Reshaping a minibinder against a Saprospira lipoprotein

The target was a lipoprotein from Saprospira, or possibly one domain of it: MINYFCLISCLLLCSASCGALETTDHSLGRIDSIQQPIKVKKLNPFIKDFRWNPKGSKGVQIWFGADKLYYLHSVHCLYMFPVIYTDNEAIMYWDAKMDCRYDAKFQDSFEGLTAPKVGDAFAKYTLIETNVISVEYYFPKWVSAYIESESTEDYTYFPDTFYYQMD

The starting design was an 85-residue minibinder: MRIIYELRGERLRVYQKNADRIDSAVQNVVDTVDPDDDSDGAYLIPFTVVSDDDPDIITRYQIIISFERRGGKKVAIVRIQRLSN

The predicted pose of the binder on its target:
Amino acid sequence: MINYFCLISCLLLCSASCGALETTDHSLGRIDSIQQPIKVKKLNPFIKDFRWNPKGSKGVQIWFGADKLYYLHSVHCLYMFPVIYTDNEAIMYWDAKMDCRYDAKFQDSFEGLTAPKVGDAFAKYTLIETNVISVEYYFPKWVSAYIESESTEDYTYFPDTFYYQMD
Amino acid sequence: MRIIYELRGERLRVYQKNADRIDSAVQNVVDTVDPDDDSDGAYLIPFTVVSDDDPDIITRYQIIISFERRGGKKVAIVRIQRLSN
């Protein structure tokens, strides 16, 4: 079966949470649109059927599509960055496109530091093992300022390593 | 060519509800593939699902079709990736 809530949320004794479970975990619907197949000469090893996580699983999750890197800034805001793949590398380009249910944005201003602009190459992701990504950021001072300003001990932005975690 | 679906969690439920359309899309790709080609190519098929409960909820997915040899025969491995949060 299905819902991990089956372990914790099989707390059958919480009838109030049953209503929330009924509304939250279903992509129960019909296909609205289906696109033409995109053929690729080699399945990109970054593209997995679930998510890449920072060390300790405390922070930003990412995943990869055909031409986008999906960056889960928060549970409410998913950024979609253009990505170009070469061999075992992926170059992420800065963009403002996002799917956010709330007003959440990257903090983009730190006094005296050059911030990334739309179209800039921002980060290089390298597969150093089948399930391990190393990240190099092209705006290291800006990234460091962002991490110091916005990251907490429970949530890291701009990790330098990602690990693949199966669903 | 044999087609093997490797689906988990809500991606399996999405498949079960849309099996006719997903099966058709997968078969159309497999029908174009040369079983003797040693290419390590793959196919990605983006699709969207509209919630039965709320027509404003649209979730983006993609079908991932890859190929490998099992027992000397080329097989198609089908997975589904959720792209939306």
């Amino acid at each position: 079966m299905i819902n991990y809530f089956c372990l914790i949320s099989c707390l059958l004794l919480c009838s109030a949470s049953c209503g929330a479970l009924e509304t939250t975990d279903h992509s129960l619907g019909r296909i609205d649109s289906i696109q033409q197949p995109i053929k690729v000469k080699k399945l990109n090893p970054f593209i997995k059927d679930f998510r890449w996580n920072p060390k300790g699983s405390k922070g930003v999750q990412i995943w990869f599509g055909a031409d986008k890197l999906y960056y889960l800034h928060s549970v409410h805001c998913l950024y979609m960055f253009p990505v170009i793949y070469t061999d075992n590398e992926a170059i992420m380009y800065w963009d403002a496109k996002m799917d956010c249910r709330y007003d959440a944005k990257f903090q983009d201003s730190f006094e005296g530091l050059t911030a990334p602009k739309v179209g800039d190459a921002f980060a290089k992701y390298t597969l150093i093992e089948t399930n391990v990504i190393s990240v190099e950021y092209y705006f290291p001072k800006w990234v460091s300022a962002y991490i110091e300003s916005e990251s907490t001990e429970d949530y890291t932005y701009f990790p330098d390593t990602f690990y693949y975690q199966m669903d | 060519m044999r087609i093997i679906y490797e689906l988990r969690g809500e991606r399996l439920r999405v498949y079960q509800k849309n099996a006719d359309r997903i099966d058709s899309a997968v078969q159309n790709v497999v029908d174009t593939v040369d079983p003797d080609d040693d290419s390590d190519g793959a196919y990605l098929i983006p699709f969207t699902v509209v919630s039965d409960d709320d027509p404003d909820i649209i979730t983006r997915y993609q079908i991932i079709i890859s190929f490998e040899r099992r027992g000397g025969k080329k097989v198609a491995i089908v997975r589904i990736q959720r792209l939306s949060n």

The site ran along the target's residues 28 to 41. The binder's second strand paired with this stretch backbone to backbone, while its helix lay against the target's Leu28 to Ile31. The binder's Arg8, Arg11 and fourth strand reached a second patch, around the target's Asp49, Trp63, Tyr70 and Asp167. All structures and changes in binding described here were computed, and none was measured.

The first step made the swaps R11S and R21E, and predicted binding was far worse than that of the starting design. The binder's Arg11 had formed a hydrogen bond to the target's Asp49 backbone and a salt bridge with Asp167, and the short serine reached neither. Glu21 still lay against the target's Ile31 but lacked arginine's hydrogen bond to its backbone.

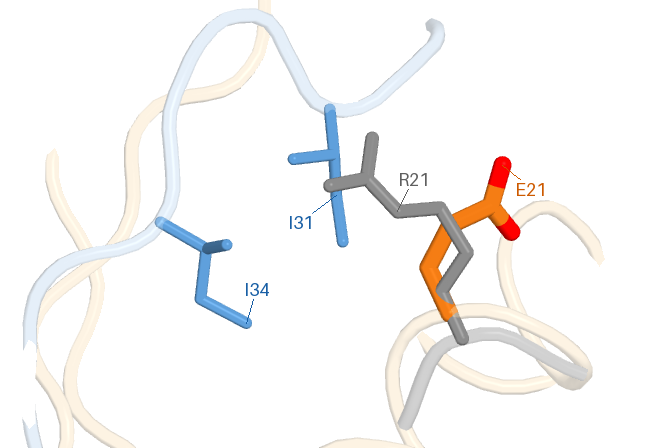
R21E near the target's Ile31 and Ile34, with the old side chain gray, the new one orange and target residues blue. Only one of the repeated predictions is pictured each time, with dashes for its possible hydrogen bonds; some don't hold up in repeat predictions, and the text doesn't count them.

The model indicated that R11M with R79E greatly weakened the interface. Met11 touched the target's Asp49 without arginine's polar bonds, and Glu79 lost the contact Arg79 had made with that residue. Removing two positive charges and adding a negative one probably suited this acidic patch poorly.

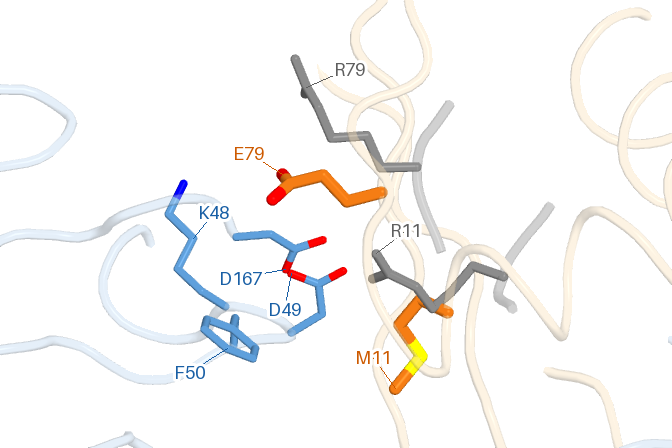
R11M and R79E with the target's Lys48, Asp49, Phe50 and Asp167.

E10S, R13N, T59A and R60H together probably left the binder holding the target more tightly, and this became the running best. Contacts explained little: Ser10 gave up a hydrogen bond to the target's Ser27, His60 gave up a salt bridge with Asp99, and Asn13 and Ala59 made little or no contact. The binder's Arg8 did trade a hydrogen bond to the target's Asp167 backbone for a salt bridge with Asp49.

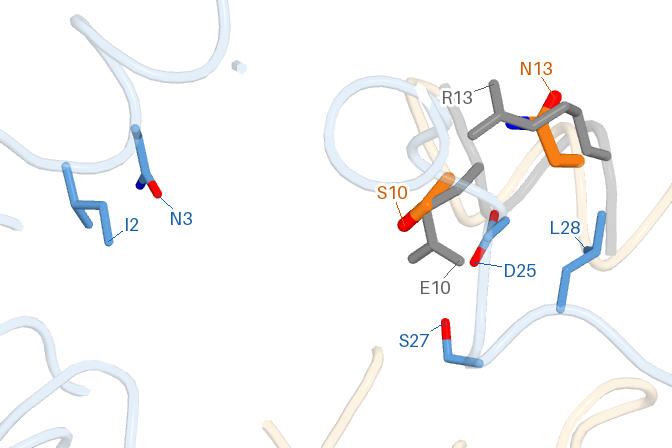
R13N and E10S with the target's Asp25, Ser27 and Leu28.

With V14I, D40E, A42Y and D53N, predicted binding got much worse. Yet Ile14 reached the target's Leu28, Glu40 formed a salt bridge with Lys39, Tyr42 added packing against Val40 and Ile47, and Asn53 grazed Ser27. The binder's Lys17 came away from the target's Leu28 and Arg30, but the size of the drop had no clear explanation.

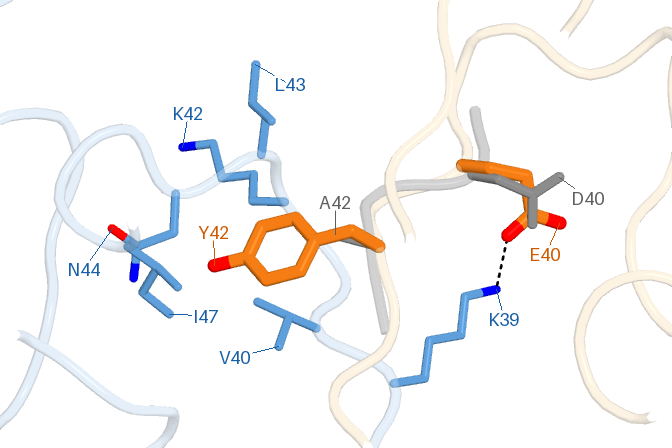
A42Y and D40E near the target's Lys39, Val40, Leu43 and Ile47, with the old binder overlaid on the new pose.

Computed binding after R11I and D52Y was worse than that of the running best. Isoleucine could make neither of Arg11's polar bonds. Tyr52 lay against the target's Gly29 and hydrogen-bonded to Arg30, but the backbone pairing between the binder's Asp52 and the target's Leu28 was gone.

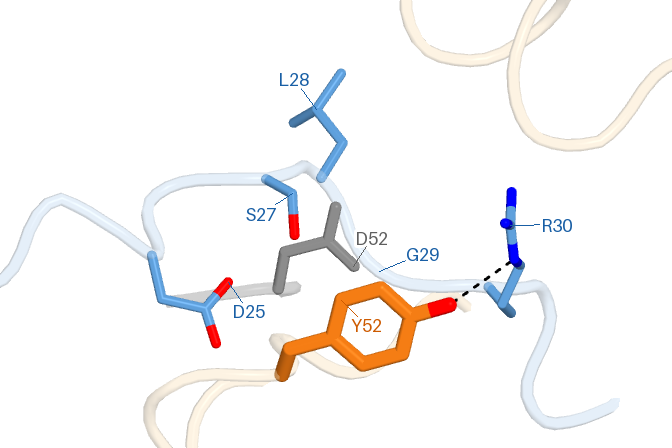
D52Y beside the target's Leu28, Gly29 and Arg30.

In the model, R8F, R21M, G41Y and Q81L weakened the interface severely. Phe8 lost arginine's salt bridges with the target's Asp49 and Asp167, Met21 lost the hydrogen bond to Ile31, and Leu81 lost those to the Lys48 and Phe64 backbones. Tyr41 gained packing on the target's Lys39 and Lys41, but added nonpolar contact apparently could not replace so many polar bonds.

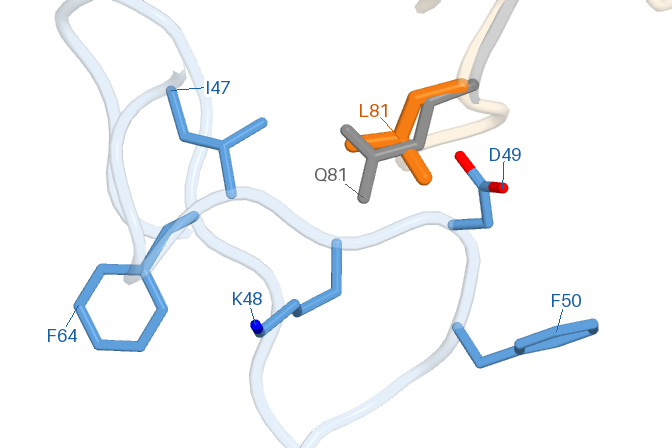
Q81L near the target's Lys48, Asp49 and Phe64, with the old binder overlaid on the new pose.

K17T with P46L probably left the binder far less tightly bound, and the model could not place it reliably. The binder's Lys17 had stretched across the target's Leu28, Gly29 and Arg30, while Pro46 had sat within the paired strand against Gln35 and Ile38. Without a dependable structure, neither swap could be singled out.

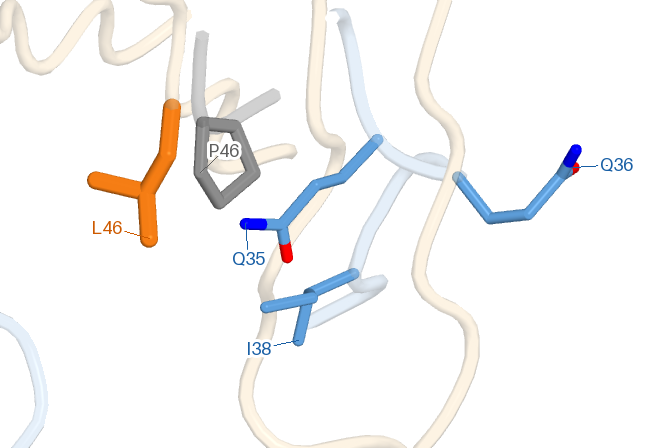
P46L near the target's Gln35, Gln36 and Ile38, with the variant overlaid on the earlier pose.

When it came to R11V and P46A, predicted binding got worse. Val11 made no lasting contact. Ala46 kept the backbone bond to the target's Gln35 but no longer reached Ile38, and the binder shifted position. Proline's ring may have helped seat the strand, though the loss of Arg11 clouded that reading.

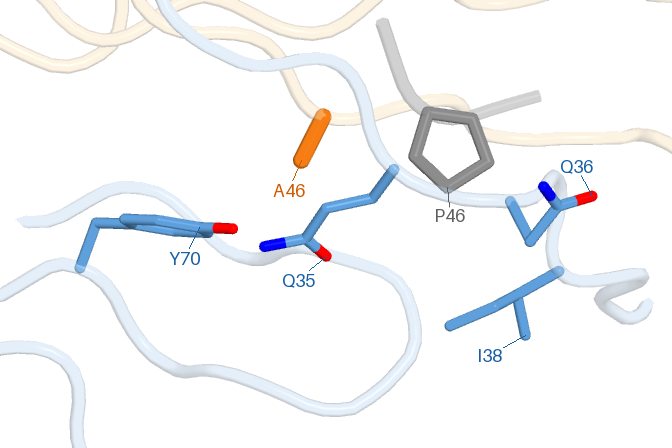
P46A with the target's Gln35, Gln36 and Ile38.

After E6K, S10E, R11Y and A59T, predicted binding fell far below that of the running best. Lys6, Glu10 and Thr59 had no stable contact with the target. Tyr11 kept a hydrogen bond to the target's Asp49 backbone but carried no charge, and the binder's Arg8 lost its salt bridge with Asp49. That hydrogen bond alone was apparently not enough.

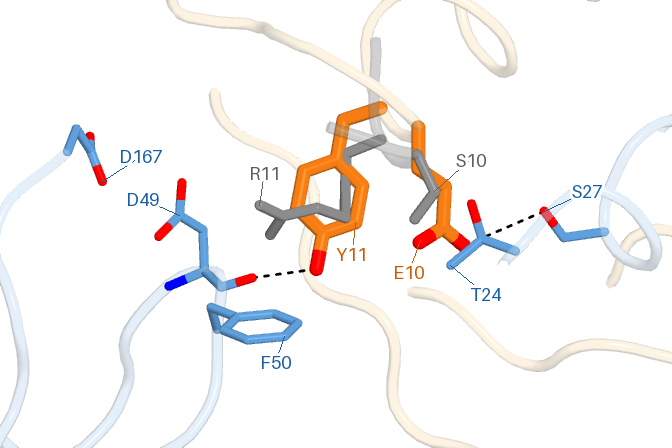
R11Y and S10E near the target's Ser27, Asp49 and Asp167.

The model indicated that Y43A with R82F strengthened the interface, and this became the running best. The binder's Arg82 had only grazed the target's Trp63, whereas Phe82 packed against it and made a backbone hydrogen bond to it. An aromatic ring plausibly suited tryptophan's broad face. Ala43 still touched the target's Lys39, which gained a hydrogen bond from the binder's Thr32, perhaps because the tyrosine had left room. The gain came despite Arg11 losing its salt bridge with the target's Asp167.

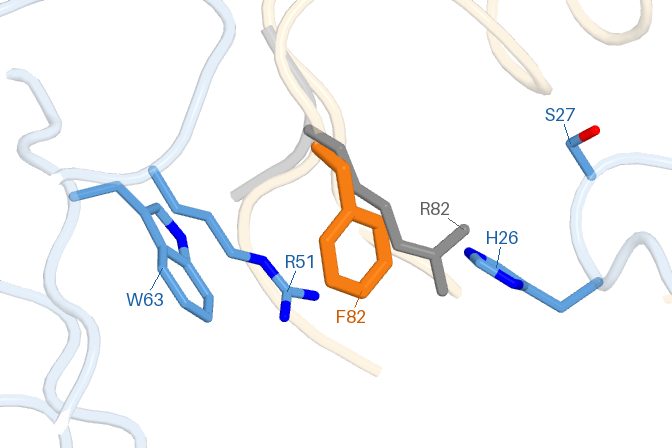
R82F beside the target's Trp63.

S10E, R11Y, N13R and F82R probably left the binder much less tightly bound. Arg13 formed a salt bridge with the target's Asp25, but Glu10 held no contact, Tyr11 lost the hydrogen bond to Asp49, and Arg82 withdrew from Trp63. This fitted a role for Phe82 without isolating it.

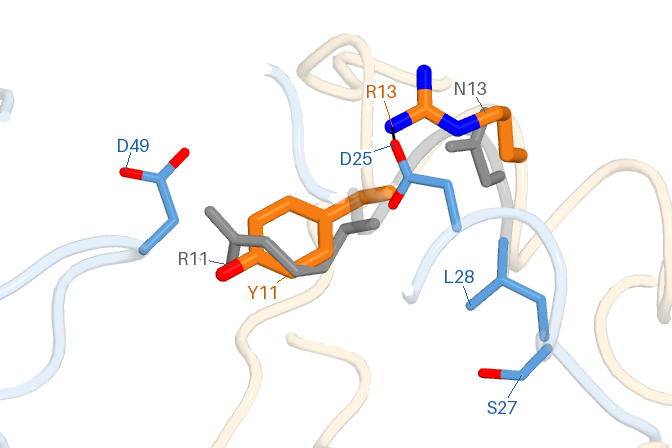
N13R and R11Y with the target's Asp25, Leu28 and Asp49.

With S66Q and L83Y, modelled binding got much worse. Gln66 gained packing on the target's Leu43. Tyr83 stayed against the target's Tyr70 but lost the backbone hydrogen bond Leu83 had made to Trp63, suggesting that the larger ring displaced the end of the strand.

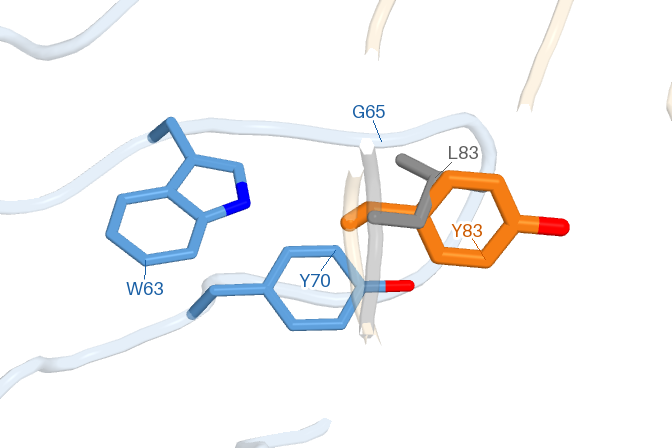
L83Y with the target's Trp63, Gly65 and Tyr70.

Computed binding after R79I and S84P was far worse than that of the running best. Ile79 still touched the target's Asp49 but offered it no positive charge. Pro84 spread across the target's Trp63, Tyr70 and Leu78, yet neighboring Leu83 lost its backbone bond to Trp63, possibly because proline constrained the chain.

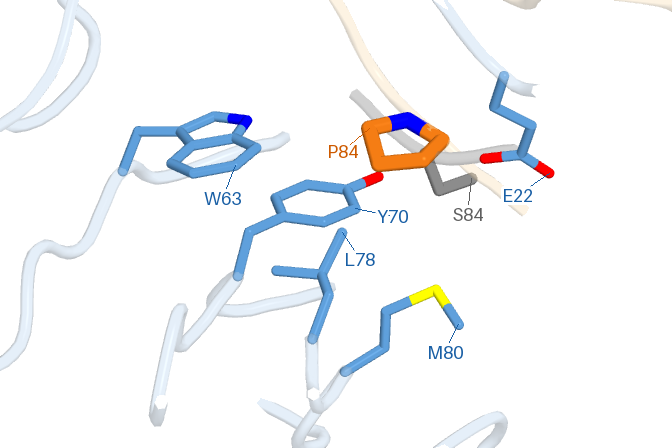
S84P with the target's Trp63, Tyr70 and Leu78.

According to the model, L44I with Q81K greatly weakened the interface. Ile44 kept its backbone pairing with the target's Ile38, but Lys81 lost glutamine's hydrogen bonds to the Lys48 and Phe64 backbones. The binder shifted, and its Arg11 and Arg79 both left the target's Asp49. Positive charge there seemed a poor substitute for a well-placed amide.

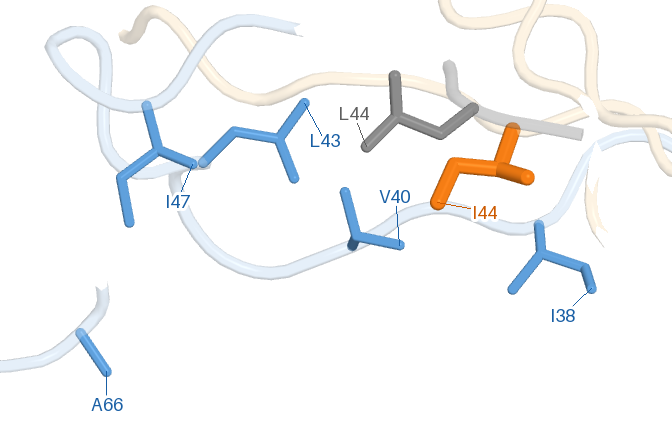
L44I near the target's Ile38, Val40 and Leu43.

R11S with V49I probably left the binder less tightly bound. Ile49 covered the same target residues as valine had, Gly29, Arg30 and Ile31, while Ser11 gave up the hydrogen bond to Asp49. The loss of Arg11 was therefore the likelier cause.

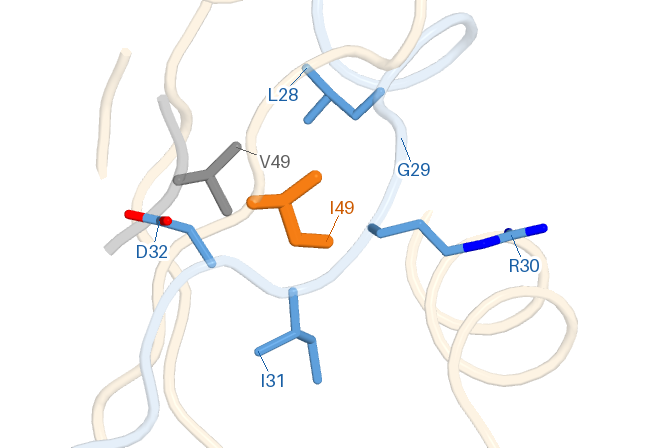
V49I against the target's Gly29, Arg30 and Ile31.

As for L44A, D52F, I64K and R79Y, predicted binding got much worse, and no trustworthy placement emerged. The swaps shortened a side chain in the paired strand, made a loop residue aromatic and removed a positive charge beside the target's Asp49. They also put lysine where the binder's Ile64 had met the target's Leu43 and Ile47, an unlikely home for a charge.

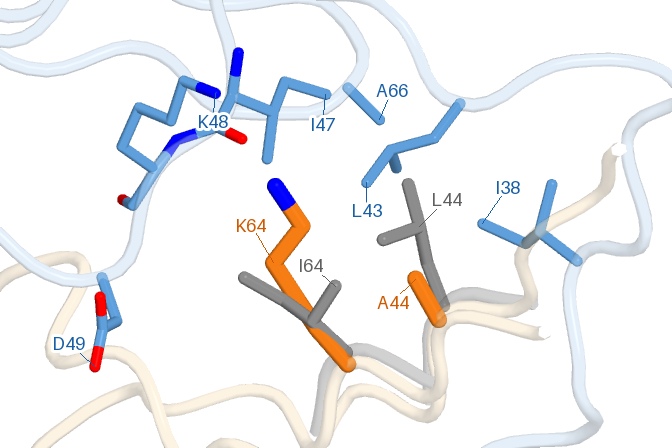
L44A and I64K near the target's Ile38, Leu43 and Ile47, with the variant overlaid on the earlier pose.

Predicted binding after R21V and S51A was on par with that of the running best, which was kept. Val21 lost arginine's hydrogen bond to the target's Ile31 but packed against both Ile31 and Ile34, perhaps an even trade. Ala51, like serine, only brushed the target's Gly29.

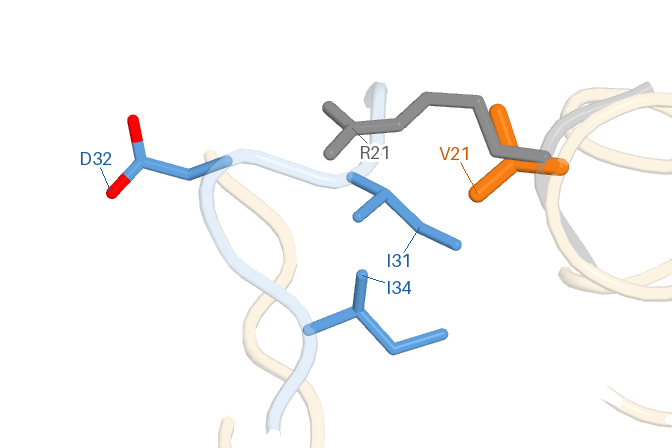
R21V with the target's Ile31, Asp32 and Ile34.

The best design overall carried E10S, R13N, Y43A, T59A, R60H and R82F. It was predicted to bind better than the starting design, with a confidently modelled interface: MRIIYELRGSRLNVYQKNADRIDSAVQNVVDTVDPDDDSDGAALIPFTVVSDDDPDIIAHYQIIISFERRGGKKVAIVRIQFLSN

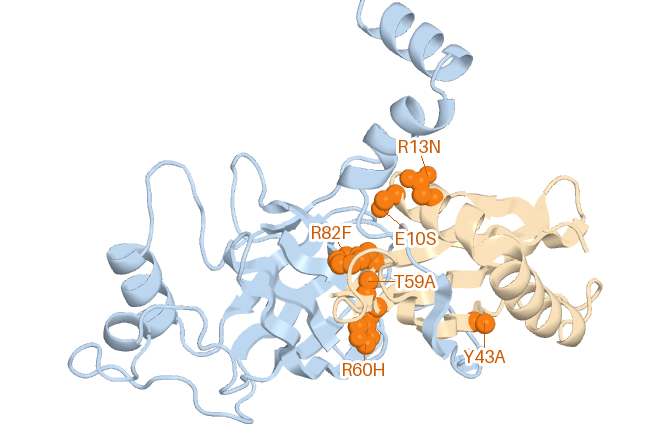
The final complex, with the target pale blue, the binder pale orange and side chains that differ from the start as orange spheres.

The predictions favored keeping the binder's residues 41 to 50 paired with the target's 30 to 41, with proline retained at 46. Nonpolar side chains, the binder's Ile22, Ile45, Phe47 and Val49, covered the target's Ile31 and Ile34, and Ile64 met its Leu43 and Ile47. Around the target's Asp49, the predictions favored arginines at binder positions 8, 11 and 79 and glutamine at 81. Every variant without Arg11 fared worse, though each carried other swaps too. Near the target's Trp63 and Tyr70 they favored Phe82, Leu83 and Ser84, with the backbone bonds to Trp63 intact. Small residues at binder positions 10 and 43 accompanied the gains, and position 21 tolerated valine.

The changes to avoid, on these predictions, were stripping positive charge from around the target's Asp49, putting charge into nonpolar contacts, and adding bulk or rigidity at the cost of backbone hydrogen bonds.